The target is a bacterial DnaJ domain-containing protein, and the sequence used may be a single domain of it. The binding site is mostly helical, with a histidine contributed by a loop. The binder is a 122-residue nanobody, numbered sequentially along its chain rather than by an antibody convention.

Target sequence: MHTVKLNGKEIKLFRDEVASHQKLAELIRKAERKCLRQLNLEDSATKAEIKARFKDLVKRHHPDLNRGDRRSEDKLREVIQAYNYLKQAGLV

Starting nanobody: QVQLQESGGGLVQAGGSLRLSCAASGNIFSINMSGWYRQAPGKEREFVASIVELDLTFYADSVKGRFTISRDNAKNTVYLQMNSLKPEDTAVYYCAVLAFLRSSLFPLYDYWGQGTQVTVSS

A model of the two together, with the target as the first chain:
């Protein structure tokens, strides 16, 4: 029996390897979809599309620290966090 | 925690150059954005330059063509090369970063340096 850590969550693998792989795959897909949605991308997005969208979103939401627009700051942080997850997961 | 240490400031004649460095130390997993800001006496702090992942760079209009931001990820250090300096560039220069701490996916943290003085004389 093994424990796998994914996105800060521990997933235990049981003797029924088929059921355990399907459950783990479901959790991975949900987290990936959330990150893709945060980048306004579909589940079919390629690595190149993810990188291009990241660059576009960073340019749109670049912090204007002199203006104090917290909505842009919140969005930029969200974009960076989603991209970092996708990078750690090997999708970019 | 993370500490930022700026260096490279000083007194320089107009038209001269300086290179600022900002070294980050501490329990850092990654630095995802770094920037330079400056504050002249009696003025609000203003954006100068930033560098984000995938080598995206941004500059204030007042420094475009004269300043270059860069980084060395192996050293957790960001640089600001300042050329063709003008008296109007006189300010305290601060570095700031957005970073993840080790073993953390959330949150992304802000860190600021103490500042380094740049003085450009006529």
């Amino acid at each position: 029996m093994h424990t796998v850590k994914l996105n800060g969550k521990e997933i235990k693998l049981f003797r029924d390897e088929v059921a355990s792989h399907q459950k783990l795959a479901e959790l991975i897909r949900k987290a990936e979809r959330k990150c893709l949605r945060q980048l306004n991308l579909e589940d079919s997005a390629t690595k190149a599309e993810i990188k291009a969208r990241f660059k576009d979103l960073v340019k749109r939401h670049h912090p204007d620290l002199n203006r104090g627009d917290r909505r842009s700051e919140d969005k930029l942080r969200e974009v960076i966090q989603a991209y970092n997850y996708l990078k750690q997961a090997g999708l970019v | 925690q993370v500490q930022l240490q700026e260096s490279g400031g000083g007194l320089v004649q107009a038209g001269g150059s300086l290179r600022l460095s900002c070294a980050a130390s501490g329990n850092i997993f990654s630095i995802n954005m770094s920037g330079w800001y400056r504050q002249a006496p009696g003025k609000e702090r203003e954006f100068v330059a930033s560098i984000v992942e995938l080598d995206l760079t941004f500059y204030a209009d007042s420094v475009k063509g004269r300043f270059t931001i860069s980084r060395d990820n192996a050293k957790n250090t960001v640089y600001l090369q300042m050329n063709s300096l003008k008296p109007e560039d006189t300010a305290v220069y601060y570095c700031a970063v957005l970073a993840f701490l080790r073993s953390s996916l959330f949150p992304l943290y802000d860190y600021w340096g103490q500042g380094t003085q740049v003085t450009v004389s006529s």

In the starting complex, the nanobody's CDR2 lies against target Phe54 and Val58, among Lys51, Lys55 and Lys59. Its framework meets His62, while CDR1 and CDR3 cover the helix running from Leu76 to Gln88. All structures and binding effects described here come from computation, not from experiment. Each candidate is built on and compared with the template, the best design up to that point. Substitutions always refer to nanobody residues.

The first candidate, Phe106Tyr, adds a hydroxyl to a CDR3 ring that rests on target Gln81. Carrying it, the nanobody is predicted to bind about as well as the template, which is kept. The tyrosine only grazes target Asn7, Gly8 and Gln81, and nanobody Leu108 loses its backbone hydrogen bond to Gln81. The hydroxyl appears to find no useful partner.

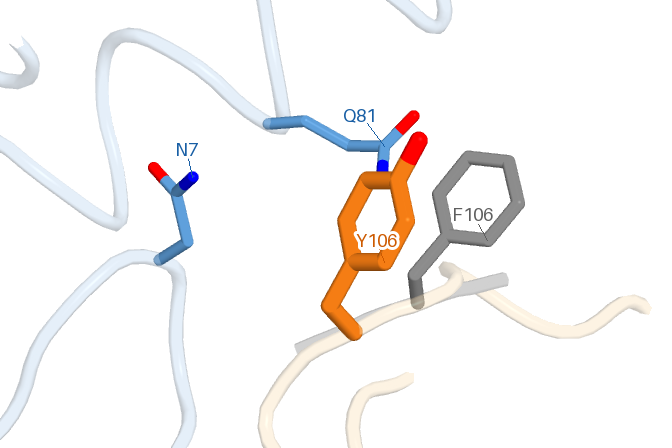
Phe106Tyr near target Asn7 and Gln81, with the old side chain in gray, the new one in orange and target residues in blue. Each close-up shows one of several predicted models, with close polar atoms joined by dashes; the description keeps to bonds found in a majority of the models.

Ser50Tyr/Phe100His replaces a CDR2 serine that hydrogen-bonds to target His62 and a CDR3 ring that contacts target Gln81 and Asn84. For this candidate, the modelled association is strongly disfavored relative to the template. No reliable binding geometry emerges. Tyrosine may be too large for the space beside His62, and histidine offers less nonpolar surface than phenylalanine, but the effects cannot be separated.

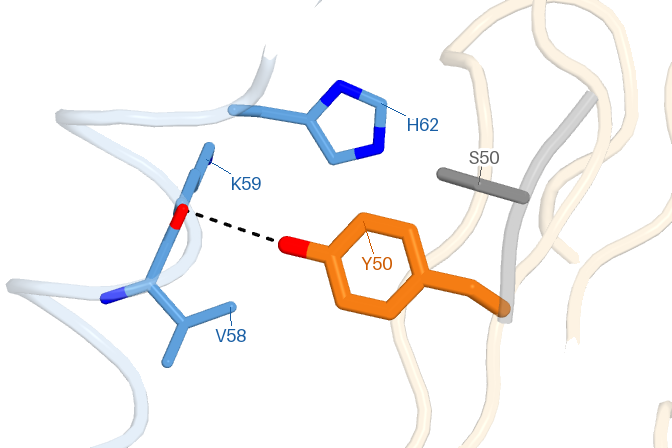
Ser50Tyr with target Val58, Lys59 and His62.

Ser50Gly/Leu56Ile removes the hydroxyl that bonds to target His62 and reshapes a CDR2 leucine lying against target Lys55 and Val58. With this pair, the nanobody likely ranks below the template as a binder. Its placement on the target is uncertain. Glycine cannot make the serine's side-chain hydrogen bond, although the branching of isoleucine close to the backbone could also be responsible.

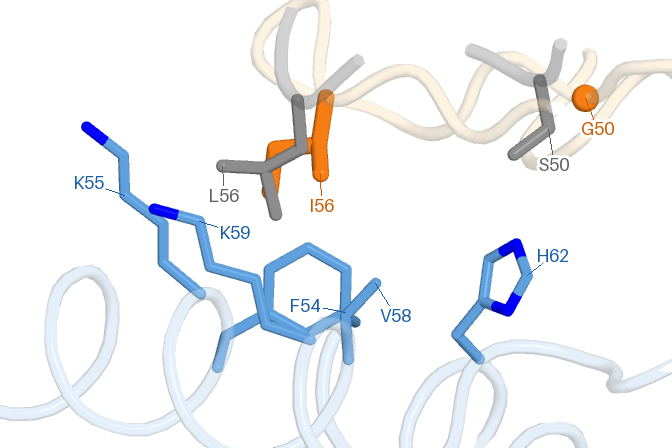
Ser50Gly/Leu56Ile with target Phe54, Lys55, Val58, Lys59 and His62.

Phe58Leu/Asp110Phe alters a CDR2 ring spanning target Val58, Lys59 and His62, along with the CDR3 aspartate that forms a salt bridge with target Arg77. The computed verdict is greatly reduced binding, and the complex cannot be modelled with confidence. Leucine covers less surface than the ring and phenylalanine cannot pair with arginine as a carboxylate does, so either change is a plausible cause.

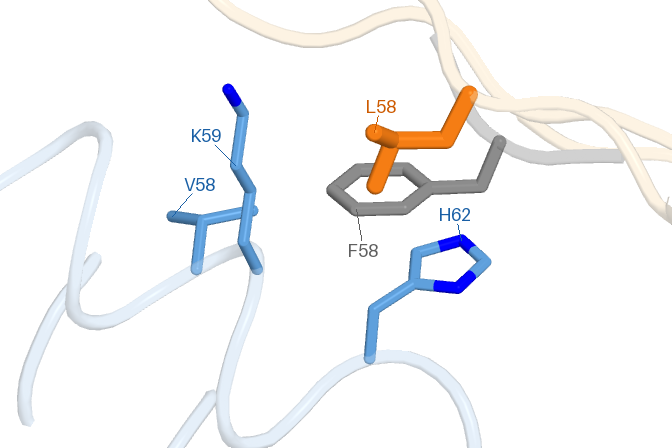
Phe58Leu with target Val58, Lys59 and His62.

Val52Ile/Leu105Asn enlarges a CDR2 valine seated on target Phe54 and Val58, and changes a CDR3 leucine that has no persistent target contact. Against the template, predicted binding is weaker. Ile52 keeps the valine's partners and reaches target Ile80, while Asn105 makes a backbone hydrogen bond to target Arg77. The nanobody shifts, gaining hydrogen bonds from its Asn32 and Tyr37 to target Asn84 and Asp64, respectively. However, its Phe29, Met33 and Glu53 lose contact with target Gln88, Leu76 and Phe54, in that order. The new polar bonds may not repay this lost packing.

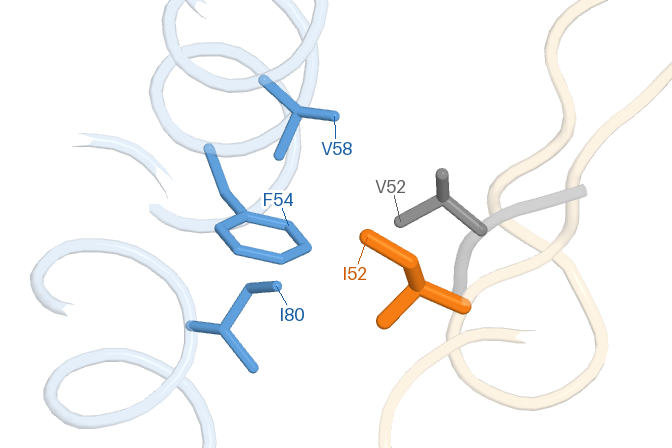
Val52Ile with target Phe54, Val58 and Ile80.

Leu54Asp puts a negative charge in place of a CDR2 leucine that touches target Lys51, Phe54 and Lys55. Carrying it, the nanobody is predicted to bind worse than the template. Despite the lysines on this patch, the aspartate makes no lasting contact, and the backbone bond from nanobody Leu108 to target Gln81 also disappears. Leucine probably suits the aromatic ring and the nonpolar stems of the lysines better than a short, charged side chain does.

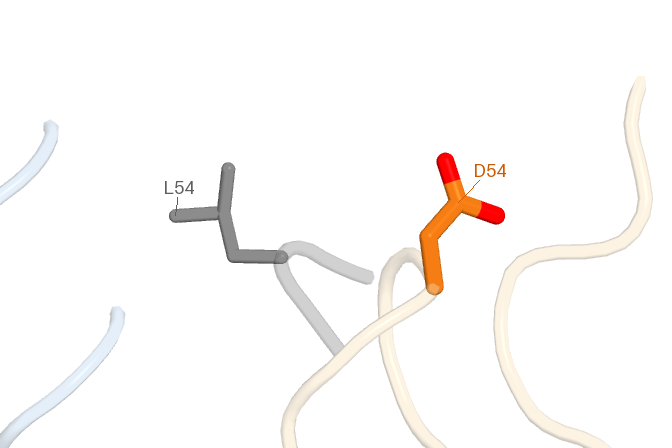
Leu54Asp, with the old binder overlaid on the new pose and no target residue near enough to draw.

Phe58Leu/Leu98Tyr again replaces the ring over target Val58, Lys59 and His62, this time with a change to a CDR3 leucine that only brushes target Arg77 and Ile80. The computed association is disfavored relative to the template, and no dependable pose is found. Loss of the ring may contribute, as may crowding by the larger tyrosine.

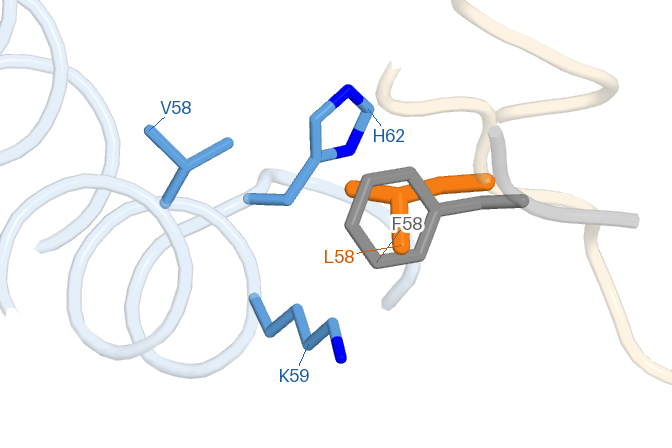
Phe58Leu beside target Val58, Lys59 and His62.

Leu56Arg introduces a long, positively charged side chain where leucine contacts target Lys55 and Val58. With this substitution, the nanobody likely ranks far below the template as a binder. Its orientation on the target is unresolved. Repulsion from target Lys55 and nearby Lys59 is a reasonable explanation, perhaps compounded by the size of arginine.

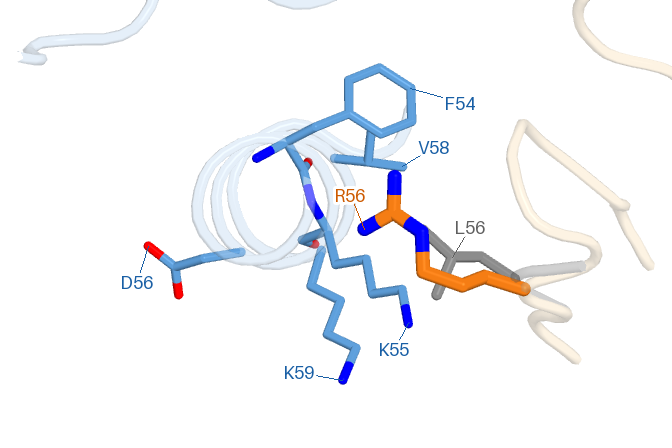
Leu56Arg overlaid on the earlier design's pose, with target Phe54, Lys55, Asp56, Val58 and Lys59.

Phe58Leu/Leu105Asn combines two substitutions already seen, one at the ring covering target Val58, Lys59 and His62 and the other at a leucine without a stable partner. The predicted verdict is sharply reduced binding, with no trustworthy model of the complex. Every candidate containing Phe58Leu fares poorly, which suggests that the ring matters. It is never changed alone, however, and Leu105Asn also appears in another weaker candidate.

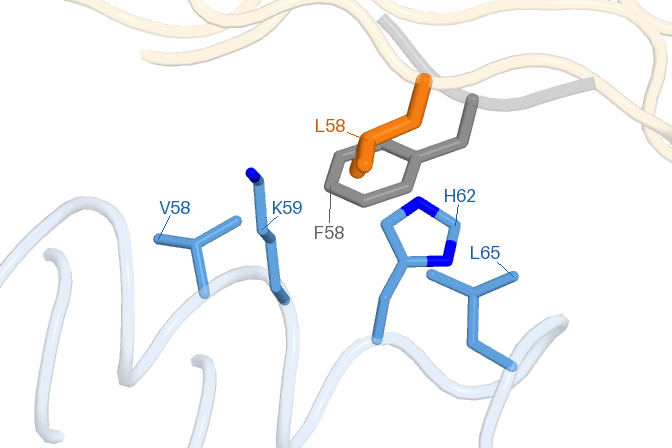
Phe58Leu with target Val58, Lys59, His62 and Leu65.

Asn32His/Leu54Tyr places rings at a CDR1 position touching target Ile80 and at the CDR2 position touching target Lys51, Phe54 and Lys55. Compared with the template, predicted binding is roughly equivalent, and the pair is not adopted. His32 hydrogen-bonds to target Asn84, while Tyr54 leaves the leucine's patch and only skims target Lys87. As the pose shifts, nanobody Tyr37 bonds to target Asp64 and Val52 reaches target Ile80. Nanobody Phe29 leaves target Gln88, and Glu53 loses both its contact with target Tyr83 and its salt bridge with Lys87. The gains and losses appear to balance.

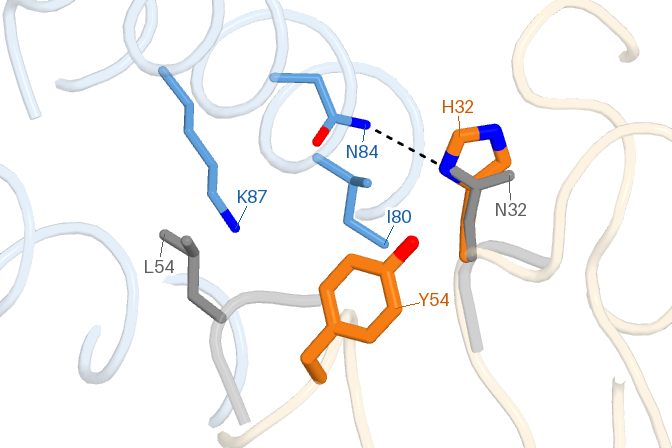
Asn32His/Leu54Tyr with target Ile80, Asn84 and Lys87, the old binder overlaid on the new pose.

Leu56Gln puts a neutral, polar side chain at the position contacting target Lys55 and Val58. Carrying it, the nanobody is predicted to bind better than the template, and this candidate becomes the new template. Glutamine keeps both contacts, and nanobody Asn32 gains a hydrogen bond to target Asn84. An amide may suit this lysine-lined surface better than leucine while avoiding the charge of arginine. That remains an inference, since no new bond appears at position 56 itself.

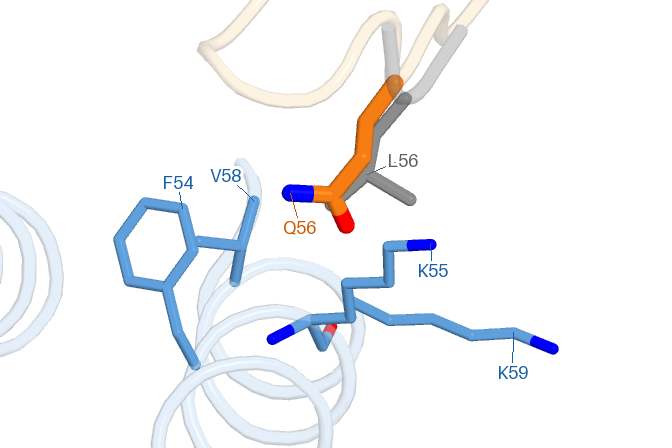
Leu56Gln with target Phe54, Lys55, Val58 and Lys59.

Ser50Lys/Leu54Gln changes the serine bonded to target His62 and the leucine resting on target Lys51, Phe54 and Lys55. The modelled association is heavily disfavored relative to the template, and the nanobody has no well-defined position. Lysine may not fit beside His62, and glutamine may weaken the nonpolar packing. Glycine, tyrosine and lysine at position 50 all accompany predicted losses, though always with a second substitution.

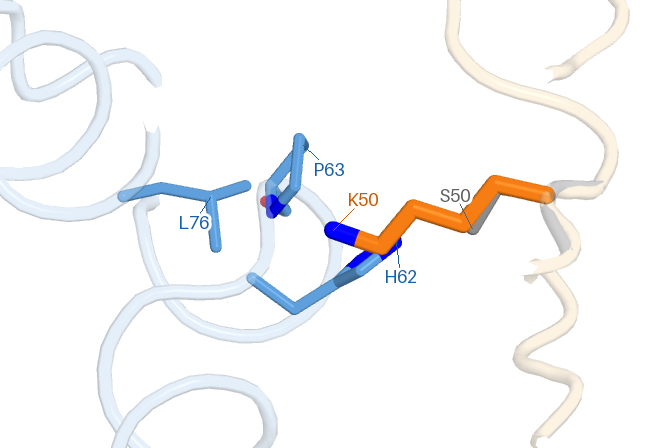
Ser50Lys overlaid on the earlier design's pose, with target His62, Pro63 and Leu76.

Glu53Met/Leu98Asp replaces a CDR2 glutamate that lies against target Phe54 and Tyr83 and forms a salt bridge with Lys87, together with a leucine now contacting target Arg77. With this pair, the nanobody likely ranks well below the template as a binder. No convincing complex is obtained. Methionine forfeits the salt bridge, but an earlier candidate loses that bridge without an overall penalty, so the new charge at position 98 may also matter.

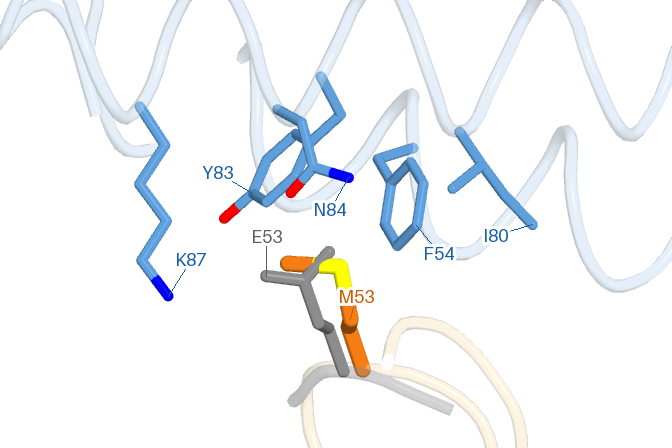
Glu53Met with target Phe54, Ile80, Tyr83, Asn84 and Lys87.

Phe29Arg/Asn32Ala alters two CDR1 residues, a ring touching target Gln88 and an asparagine that contacts target Ile80 and bonds to Asn84. The computed verdict is improved binding, and both substitutions enter the template. Arg29 and Ala32 make only faint contact with those same partners, while nanobody Phe100 now reaches target Ile80. A smaller residue at position 32 may let that ring settle closer. The contacts do not fully explain the gain, and neither substitution can be credited alone.

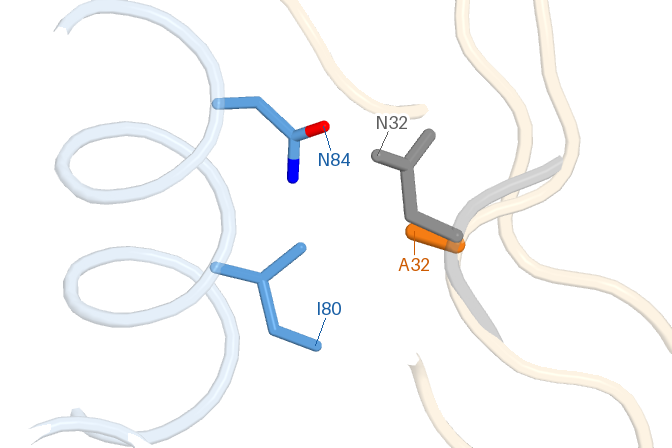
Asn32Ala with target Ile80 and Asn84.

Ser30Asn/Phe106His changes a CDR1 serine with no regular target contact and the CDR3 ring on target Gln81. Against the template, predicted binding is stronger, so both are carried forward. Asn30 hydrogen-bonds to target Asn84, supplying a partner that the removal of Asn32 had taken away. His106 contacts target Tyr85 and makes a backbone hydrogen bond to Gln81, while nanobody Leu108 loses its own. Polar side chains plausibly suit this amide-rich stretch of helix, although their separate contributions are unknown.

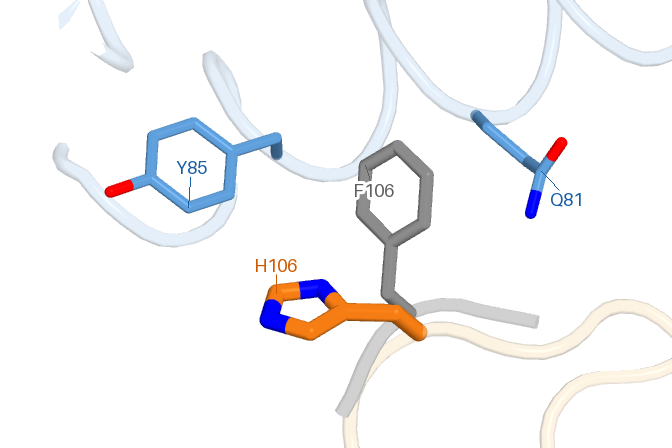
Phe106His with target Gln81 and Tyr85.

Ser104Gly removes a CDR3 side chain that has no sustained contact with the target. Carrying it, the nanobody is expected to bind much like the template, which stays unchanged. Glycine likewise makes no lasting contact, and nanobody His106 loses its interactions with target Gln81 and Tyr85, perhaps because the loop is more flexible. Those interactions therefore seem dispensable.

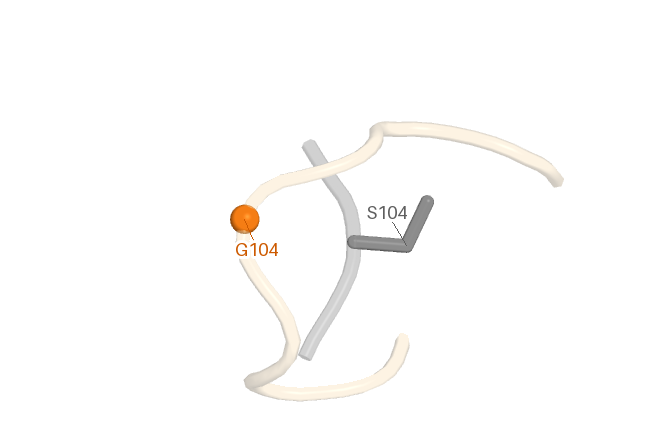
Ser104Gly, with the old binder overlaid on the new pose and no target residue within drawing distance.

Leu108Ile reshapes a CDR3 side chain lying against target Arg77, Ile80 and Gln81. The modelled association is on par with that of the template, and leucine is retained. Ile108 contacts Gln81 and makes backbone hydrogen bonds to Arg77 and Gln81, while nanobody His106 again loses its hold on target Gln81 and Tyr85. The loop appears able to grip this helix in alternative ways of similar value.

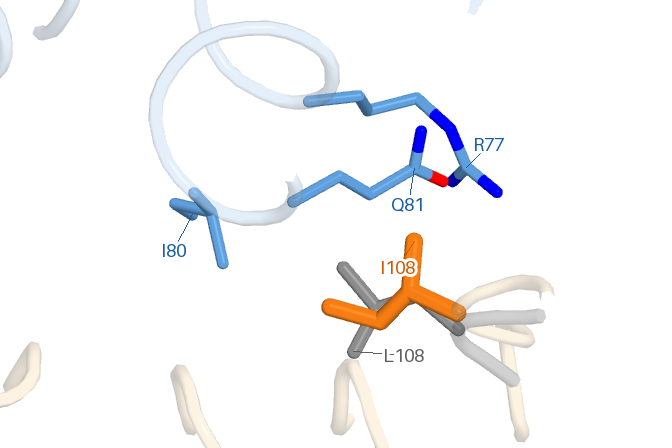
Leu108Ile with target Arg77, Ile80 and Gln81.

The best design overall carries Phe29Arg/Ser30Asn/Asn32Ala/Leu56Gln/Phe106His. It is predicted to bind far better than the starting nanobody, with moderate confidence in the modelled interface.

Final nanobody: QVQLQESGGGLVQAGGSLRLSCAASGNIRNIAMSGWYRQAPGKEREFVASIVELDQTFYADSVKGRFTISRDNAKNTVYLQMNSLKPEDTAVYYCAVLAFLRSSLHPLYDYWGQGTQVTVSS

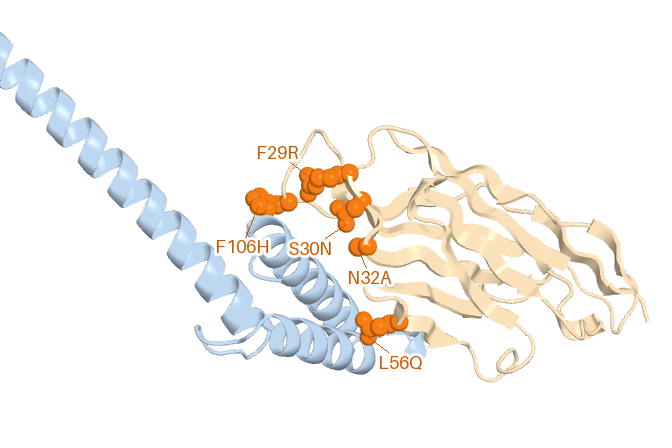
The final complex, with the target in pale blue, the nanobody in pale orange and side chains that differ from the start as orange spheres.

The predictions favor a binder that covers target Phe54 and Val58 with nonpolar side chains, here Val52, Leu54 and the aromatic Phe58, with neutral, polar Gln56 beside target Lys55. Around target His62 and Asp64, the best design uses small, hydrogen-bonding Ser50, supported by Met33, Tyr37 and Phe47. It keeps acidic Glu53 and Asp110 opposite target Lys87 and Arg77, although neither is tested alone. Along target Ile80, Gln81 and Asn84, the models favor nonpolar packing from Phe100 and leucine or isoleucine at 108, with Asn30 as a hydrogen-bond partner and a small residue at 32. Positions 104 and 106 appear comparatively tolerant.

The clearest changes to avoid are arginine at nanobody position 56 and aspartate at 54, each predicted to weaken binding on its own. Paired substitutions also argue, less directly, against replacing Ser50 or Phe58, placing tyrosine or aspartate at 98, or introducing asparagine at 105.